Biochemist: The target is a response regulator receiver from Vibrio ishigakensis, and the site spans helices, strands and adjoining loops. The binder is a nanobody.

Target sequence: MSKQGHTILVVDDAPANIRLITSYLKNQYRVLAATSGESALQIIKKQNTDLVLLDINMPGMNGFETCERIKSTPESQSLPVILISSSVDEDSVKKSSTVGASYCLQKPLVGEDLLTNIENLLSNK

Starting nanobody: QVQLQESGGGLVQAGGSLRLSCAAAGRTSGIRYMGWFRQAPGKEREFVGTMSLKSGETYYADSVKGRFIISRDNAKNTVYLQMNSLKPEDTAVYYCAALAKLGNTNFFEWYWGQGTQVTVSS

Predicted starting complex, target first:
Amino acid sequence: MSKQGHTILVVDDAPANIRLITSYLKNQYRVLAATSGESALQIIKKQNTDLVLLDINMPGMNGFETCERIKSTPESQSLPVILISSSVDEDSVKKSSTVGASYCLQKPLVGEDLLTNIENLLSNK
Amino acid sequence: QVQLQESGGGLVQAGGSLRLSCAAAGRTSGIRYMGWFRQAPGKEREFVGTMSLKSGETYYADSVKGRFIISRDNAKNTVYLQMNSLKPEDTAVYYCAALAKLGNTNFFEWYWGQGTQVTVSS
């Protein structure tokens, strides 16, 4: 586990959700945050990021559109994206696979599970 | 953890039919959905249809609805795609996909087959 080797970008329009997720991750990773899909794309363009946690429900550019932009851009297409959803149903299954997300994380978030799965993803990247 | 193998692709004339199979192996008890996606040359991968393995309910893209039928054989952990009234625009590599729960967590991961070519000649 490297204190400076991996950077996680957390994308959620609600600052409280960003604070919660950051509290799970900050002791083990560098954490960057964005409150919109548009901001997230700017950060990915300008900074090295290793994995994105991306909430689906955001105003404007939602998480599916944001993931699609990340995966359609050659510089970021290999960047792992975990979509965060309140449900895993037929609509979310169709959309998440269509936009190239590798994982879906169903709420509620469990900090230990989040850390374990991020570590596994980064180790296999 | 889950391995998927497609079969049944080939060359068929417009208006014809073809049946694809997808066999799942490995840790199949965690699979919640199995389905089909396709990718035509120069285009992005698109959704074709999916089946909930719990309920058996099926969902289809509008472009194939009424022509394609997903079914399964629970004894063999196999899902099928019956493709009828095929059109040249159905030409693509067809991928089987499965969405499986990772252990006892709220994480779900997509698993993909290697694809099988379907070519519909005019």

How do they meet?

Structural biologist: Every structure and binding outcome here is a prediction, with no affinity measurement behind it. Numbering runs sequentially along each chain, without an antibody scheme. The binder's CDR3 forms backbone hydrogen bonds with target Ser102, Cys104 and Gln106, while CDR1, CDR2 and framework residues meet the target from Asp89 to Ser97.

Biochemist: What does changing the binder's tryptophan 110 to leucine do?

Structural biologist: The modelled interface improves greatly, making this candidate the incumbent. This CDR3 position loses its hydrogen bond to target Ser96 and contact with Val93, but keeps its backbone bond to Ser102 and now packs there too. Binder Phe37 gains target Val93, and binder Thr50 gains target Glu90, so the smaller side chain may let the surfaces settle together.

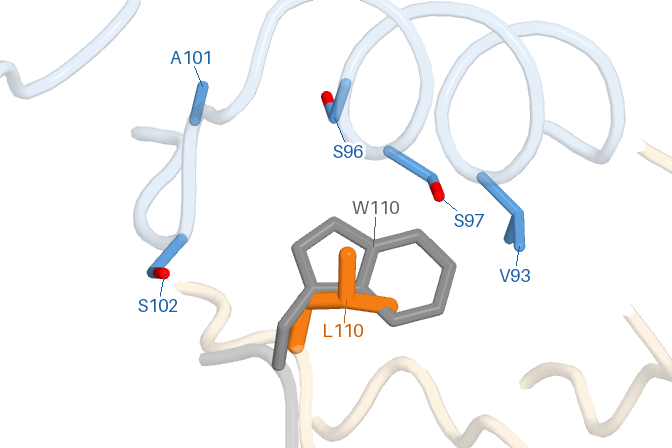
Tryptophan 110 to leucine, with the old side chain gray, the new one orange, and target residues including Val93, Ser96 and Ser102 blue. Dashes in these pictures mark polar contacts in a single prediction; some don't hold up in repeat predictions, and the text doesn't count them.

Biochemist: And tyrosine 59 to tryptophan with glutamate 109 to leucine?

Structural biologist: The pair is predicted to diminish binding sharply. In the incumbent, CDR2's Tyr59 rests against target Glu90 and CDR3's Glu109 against target Tyr103. The candidate has no reliable placement, so neither replacement can be singled out.

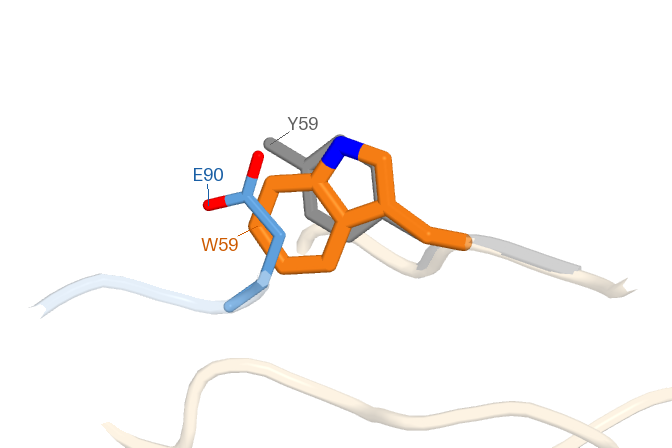
Tyrosine 59 to tryptophan, overlaid on the earlier pose beside target Glu90.

Biochemist: What about glycine 30 to asparagine, tyrosine 33 to phenylalanine, phenylalanine 108 to tyrosine and leucine 110 to phenylalanine?

Structural biologist: The modelled interface deteriorates. Binder Tyr108 and Glu109 gain hydrogen bonds to target Gln106 and Tyr103 respectively, and CDR1 contacts stay the same, but binder Phe37 loses target Val93. Renewed bulk at 110 may be responsible, though it is not isolated here.

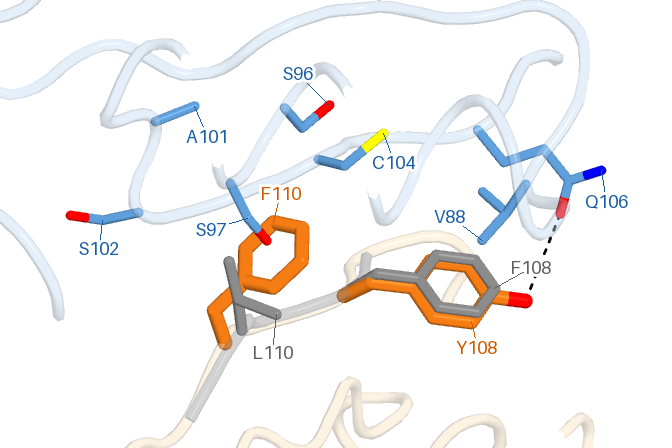
Leucine 110 to phenylalanine and phenylalanine 108 to tyrosine, near target Ser102, Cys104 and Gln106.

Biochemist: Leucine 99 to methionine?

Structural biologist: This is predicted to diminish binding. The CDR3 side chain keeps target Val93 and adds Val88, but binder Glu57 now lies near target Glu90. Repulsion between those acids may outweigh the extra packing.

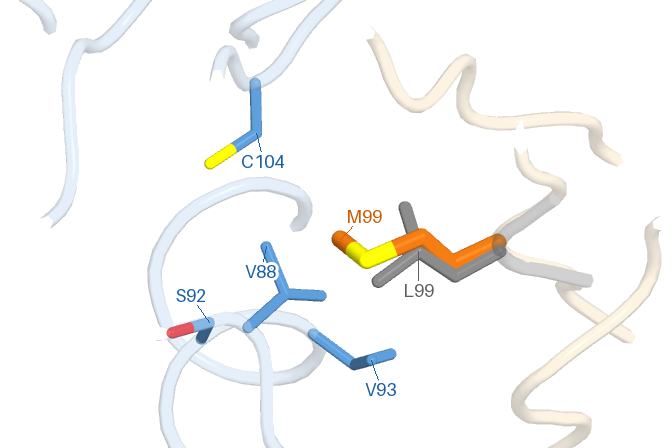
Leucine 99 to methionine, near target Val88 and Val93.

Biochemist: How does phenylalanine 108 to valine fare?

Structural biologist: The modelled interface deteriorates severely, leaving no dependable arrangement. Binder Phe108 covers target Val88 while its backbone pairs with Cys104. Valine is also hydrophobic, but probably too short to replace the ring.

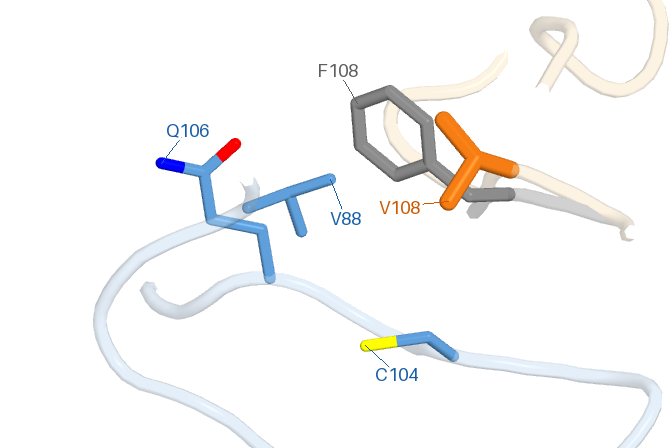
Phenylalanine 108 to valine, overlaid on the earlier pose near target Val88 and Cys104.

Biochemist: Tyrosine 33 to histidine with leucine 110 to serine?

Structural biologist: Together they are predicted to diminish binding greatly, and the docking becomes uncertain. CDR1's Tyr33 lies against target Asp89, Glu90 and Val93, and binder Leu110 against target Ser97 and Ser102. Smaller, more polar side chains may sacrifice that packing.

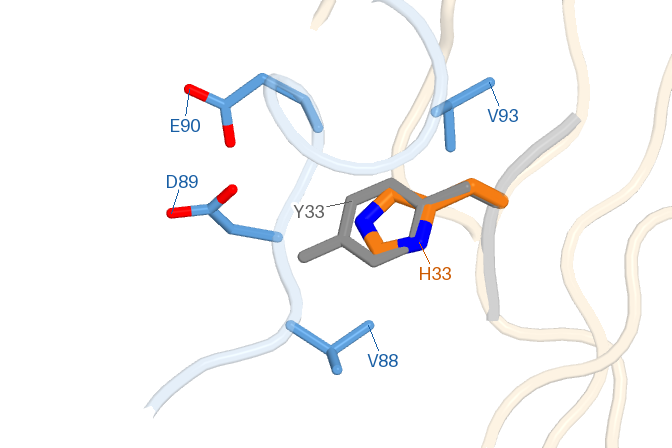
Tyrosine 33 to histidine, overlaid on the earlier pose near target Asp89, Glu90 and Val93.

Biochemist: What happens with asparagine 106 to threonine?

Structural biologist: The modelled interface deteriorates markedly, with no trustworthy pose. CDR3's Asn106 hydrogen-bonds to the backbone of target Gln106 and Pro108. Threonine is polar too, but presumably lacks the amide's reach and geometry.

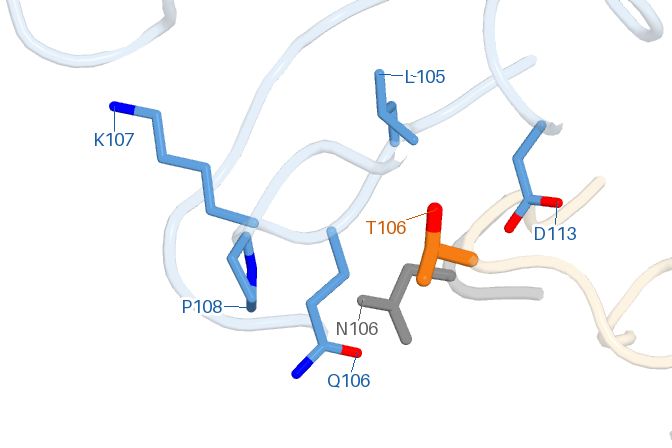
Asparagine 106 to threonine, near target Gln106 and Pro108.

Biochemist: Tyrosine 33 to asparagine and leucine 102 to valine?

Structural biologist: They are predicted to diminish binding steeply, and the new contacts cannot be trusted. CDR3's Leu102 only grazes target Asn117, so losing the ring at binder position 33 seems the likelier cause.

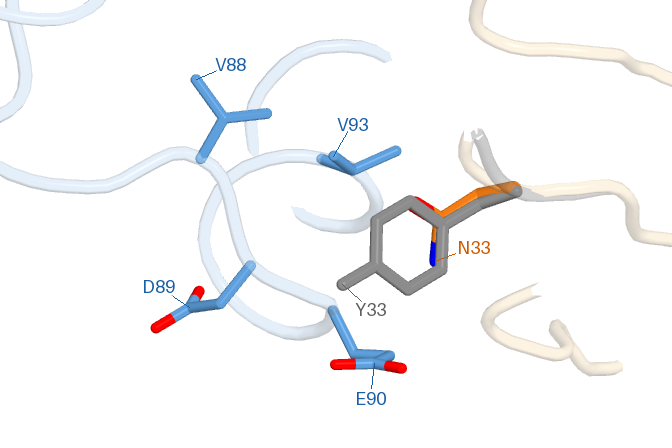
Tyrosine 33 to asparagine, near target Asp89, Glu90 and Val93.

Biochemist: Take tyrosine 33 to histidine, phenylalanine 107 to leucine, phenylalanine 108 to histidine and glutamate 109 to threonine.

Structural biologist: The modelled interface deteriorates drastically. The incumbent's Phe107, in CDR3, nestles against target Ile82, Leu105 and Asn117, a largely hydrophobic patch suited to a ring. With four replacements and no credible complex, its share of the loss is unknown.

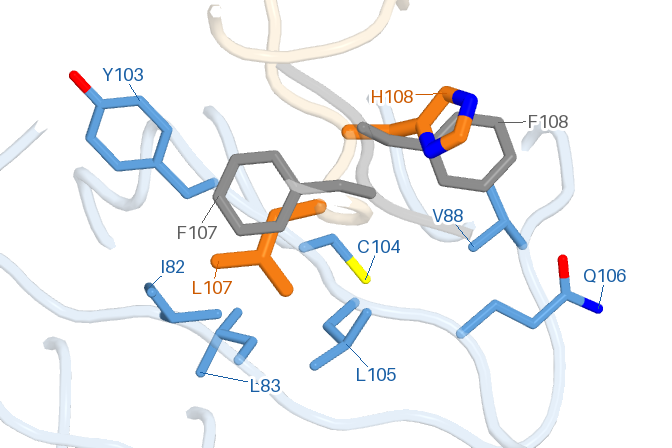
Phenylalanine 107 to leucine and phenylalanine 108 to histidine, overlaid on the earlier pose near target Ile82, Val88 and Leu105.

Biochemist: Asparagine 106 to alanine plus phenylalanine 108 to threonine?

Structural biologist: This candidate is predicted to diminish binding greatly and cannot be placed reliably. It removes both the amide that bonds to the target backbone and the ring over target Val88, at positions already sensitive to single replacements.

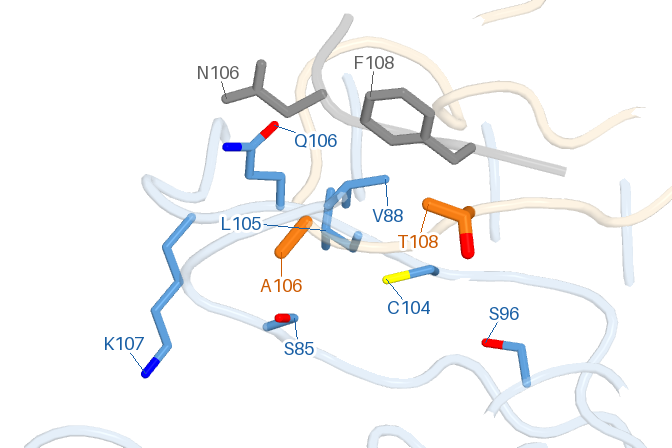
Asparagine 106 to alanine and phenylalanine 108 to threonine, overlaid on the earlier pose near target Val88 and Gln106.

Biochemist: And phenylalanine 108 to leucine with glutamate 109 to isoleucine?

Structural biologist: Again the modelled interface deteriorates sharply, without a clear binding mode. Leucine may not match a flat ring against target Val88, although isoleucine could also disturb the contact with target Tyr103.

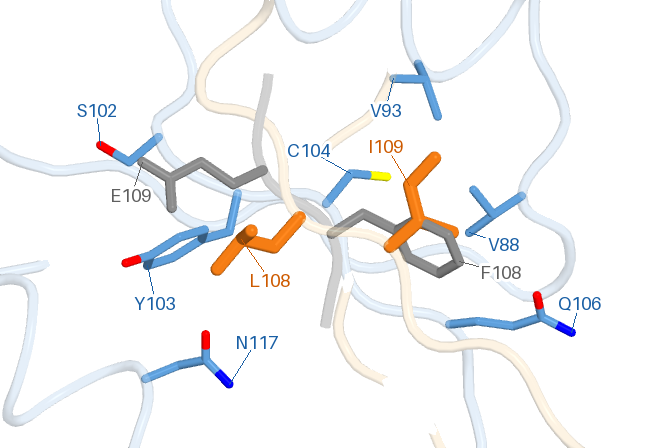
Phenylalanine 108 to leucine and glutamate 109 to isoleucine, near target Val88 and Tyr103.

Biochemist: What of tyrosine 33 to arginine, phenylalanine 107 to leucine, phenylalanine 108 to tyrosine and leucine 110 to aspartate?

Structural biologist: The set is predicted to diminish binding severely. Burying charges at the binder's packing positions 33 and 110 could be costly, even with target Asp89 and Glu90 near the former, but no dependable structure settles it.

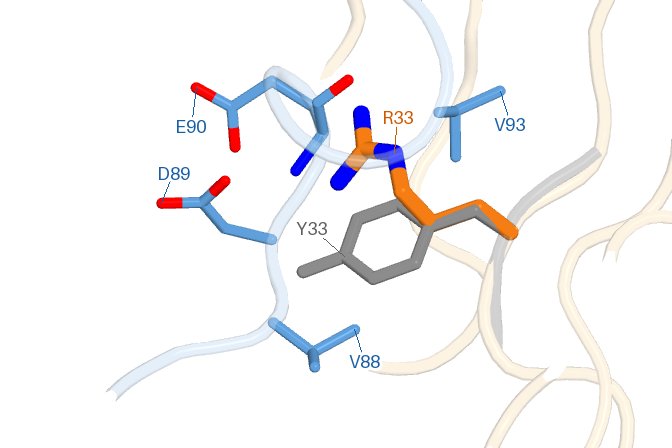
Tyrosine 33 to arginine, overlaid on the earlier pose near target Asp89 and Glu90.

Biochemist: Glycine 30 to asparagine, serine 52 to asparagine, glutamate 57 to serine and lysine 101 to arginine?

Structural biologist: Predicted binding is essentially unchanged, so the incumbent stays. None of these loop positions touches the target steadily beforehand, and afterwards only CDR2's Asn52 brushes target Glu90.

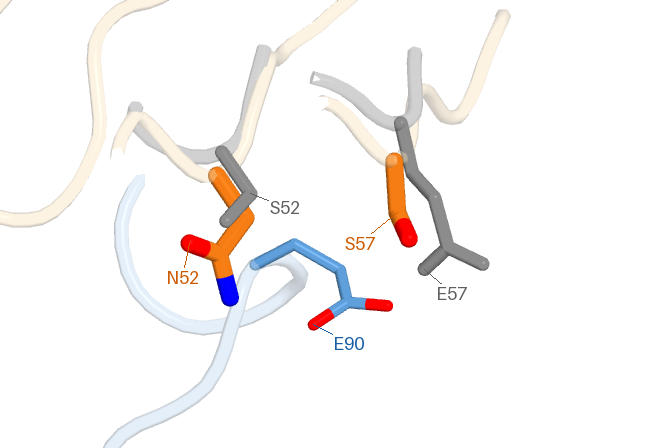
Serine 52 to asparagine and glutamate 57 to serine, near target Glu90.

Biochemist: How about tyrosine 33 to lysine, threonine 50 to valine, tyrosine 59 to lysine and leucine 102 to arginine?

Structural biologist: The modelled interface deteriorates heavily, and placement is uncertain. Binder Tyr33, Thr50 and Tyr59 all press against target Glu90. Adding opposite charges apparently cannot substitute for that fit.

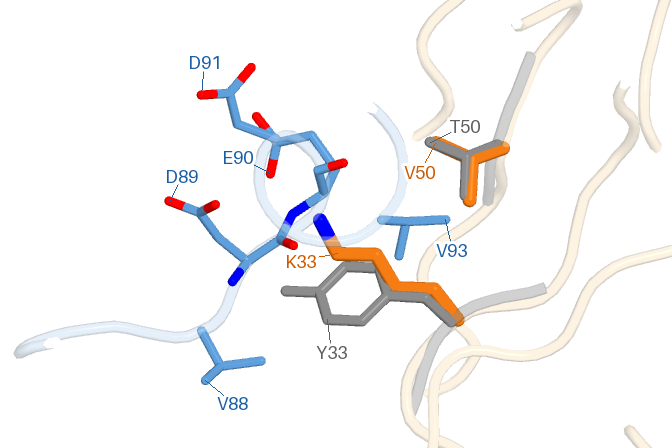
Tyrosine 33 to lysine and threonine 50 to valine, overlaid on the earlier pose near target Glu90 and Val93.

Biochemist: Tyrosine 33 to phenylalanine with glutamate 109 to arginine?

Structural biologist: The pair is predicted to boost binding, and both join Leu110 in the incumbent. Binder Phe33 retains target Asp89, Glu90 and Val93, suggesting the hydroxyl is dispensable, while binder Arg109 still lies against target Tyr103. These unchanged contacts do not explain the gain.

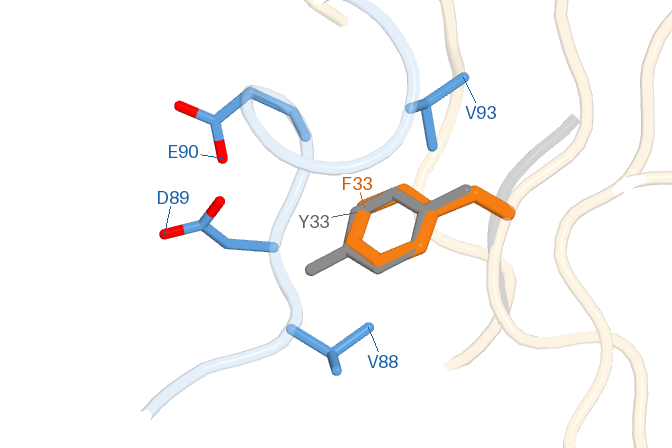
Tyrosine 33 to phenylalanine, near target Asp89, Glu90 and Val93.

Biochemist: Serine 52 to arginine and lysine 101 to arginine?

Structural biologist: The modelled interface holds about level, and neither is kept. Previously without steady contacts, binder position 52 now skims target Val88 and Asp89, and position 101 target Gln106. Some CDR3 packing is gained, while binder Thr50 loses target Glu90.

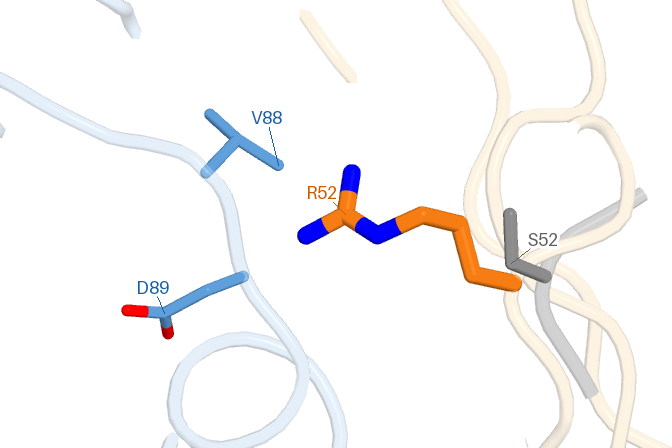
Serine 52 to arginine, near target Val88 and Asp89.

Biochemist: What about methionine 34 to valine, glutamate 57 to serine, leucine 99 to methionine and threonine 105 to serine?

Structural biologist: The modelled interface improves, and the incumbent takes all four. Binder Ser57 gains a hydrogen bond to target Glu90, and binder Met99 adds target Ser92 alongside Val93. Binder Ser105 keeps target Asp113, while CDR1's Val34 makes no steady contact. Removing the acid at 57 may relieve the repulsion seen with methionine alone, but no candidate isolates that pairing.

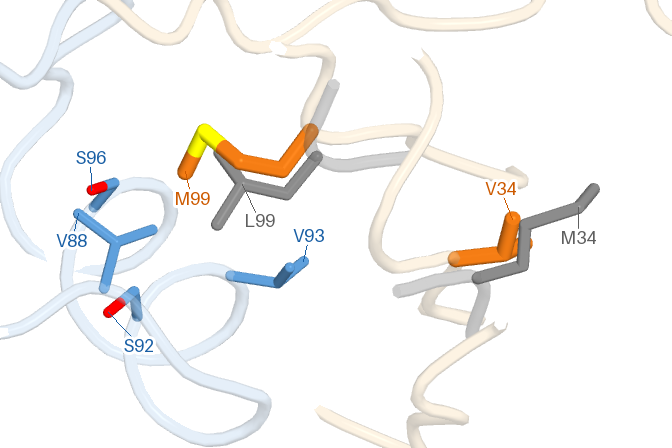
Leucine 99 to methionine and methionine 34 to valine, with target Ser92 and Val93.

Biochemist: Serine 57 to histidine and methionine 99 to lysine?

Structural biologist: These are predicted to diminish binding greatly. The hydrogen bond to target Glu90 gives way to a glancing contact. Binder Lys99 bonds to target Ser96, which binder Leu110 no longer packs against, and sits beside target Val88 and Val93, probably poor surroundings for a charge.

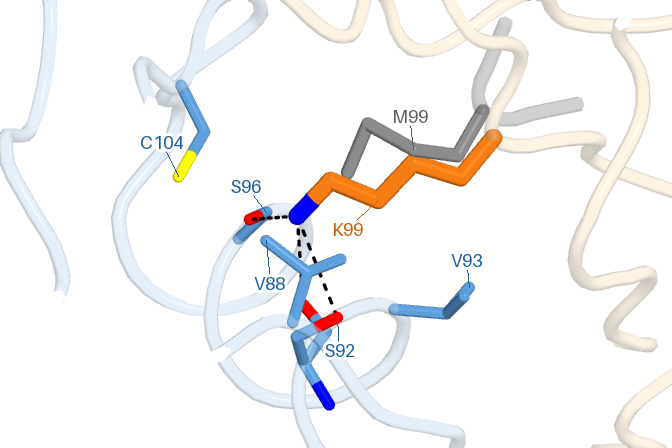
Methionine 99 to lysine, near target Val88, Val93 and Ser96.

Biochemist: Which design comes out best overall?

Structural biologist: The incumbent carrying Phe33, Val34, Ser57, Met99, Ser105, Arg109 and Leu110. Its modelled interface is confident and greatly improved over the start.

Its sequence: QVQLQESGGGLVQAGGSLRLSCAAAGRTSGIRFVGWFRQAPGKEREFVGTMSLKSGSTYYADSVKGRFIISRDNAKNTVYLQMNSLKPEDTAVYYCAAMAKLGNSNFFRLYWGQGTQVTVSS

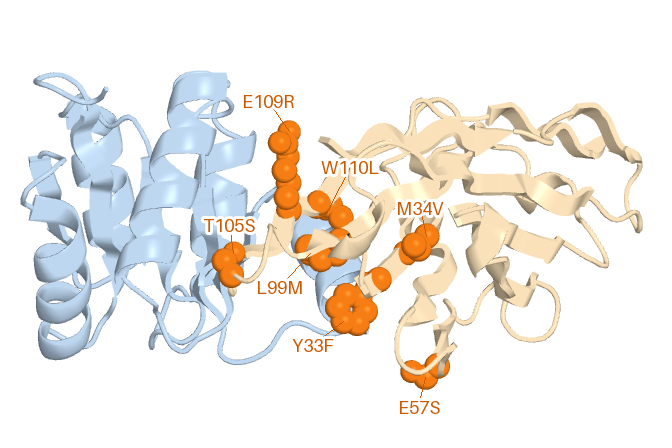
The whole final complex, with the target pale blue, the binder pale orange and side chains differing from the start as orange spheres.

Biochemist: So what does this target want from a binder?

Structural biologist: The predictions favor a CDR3 whose backbone pairs with target Ser102, Cys104 and Gln106. On the binder, that goes with an asparagine amide at 106, phenylalanine rings at 107 and 108 over hydrophobic patches, and leucine in preference to tryptophan at 110. Framework Phe37, Phe47 and Trp112 pack along the target helix, joined by a phenylalanine or tyrosine ring at binder position 33. Binder Arg109 is favored in combination with Phe33, and Met99 only in a set that includes Ser57, a small hydrogen-bonding partner for target Glu90.

They disfavor replacing binder Asn106 or shrinking Phe108. On the less direct evidence of combined replacements, they also argue against charged or small polar side chains at binder positions 33 and 110, and against lysine at 99.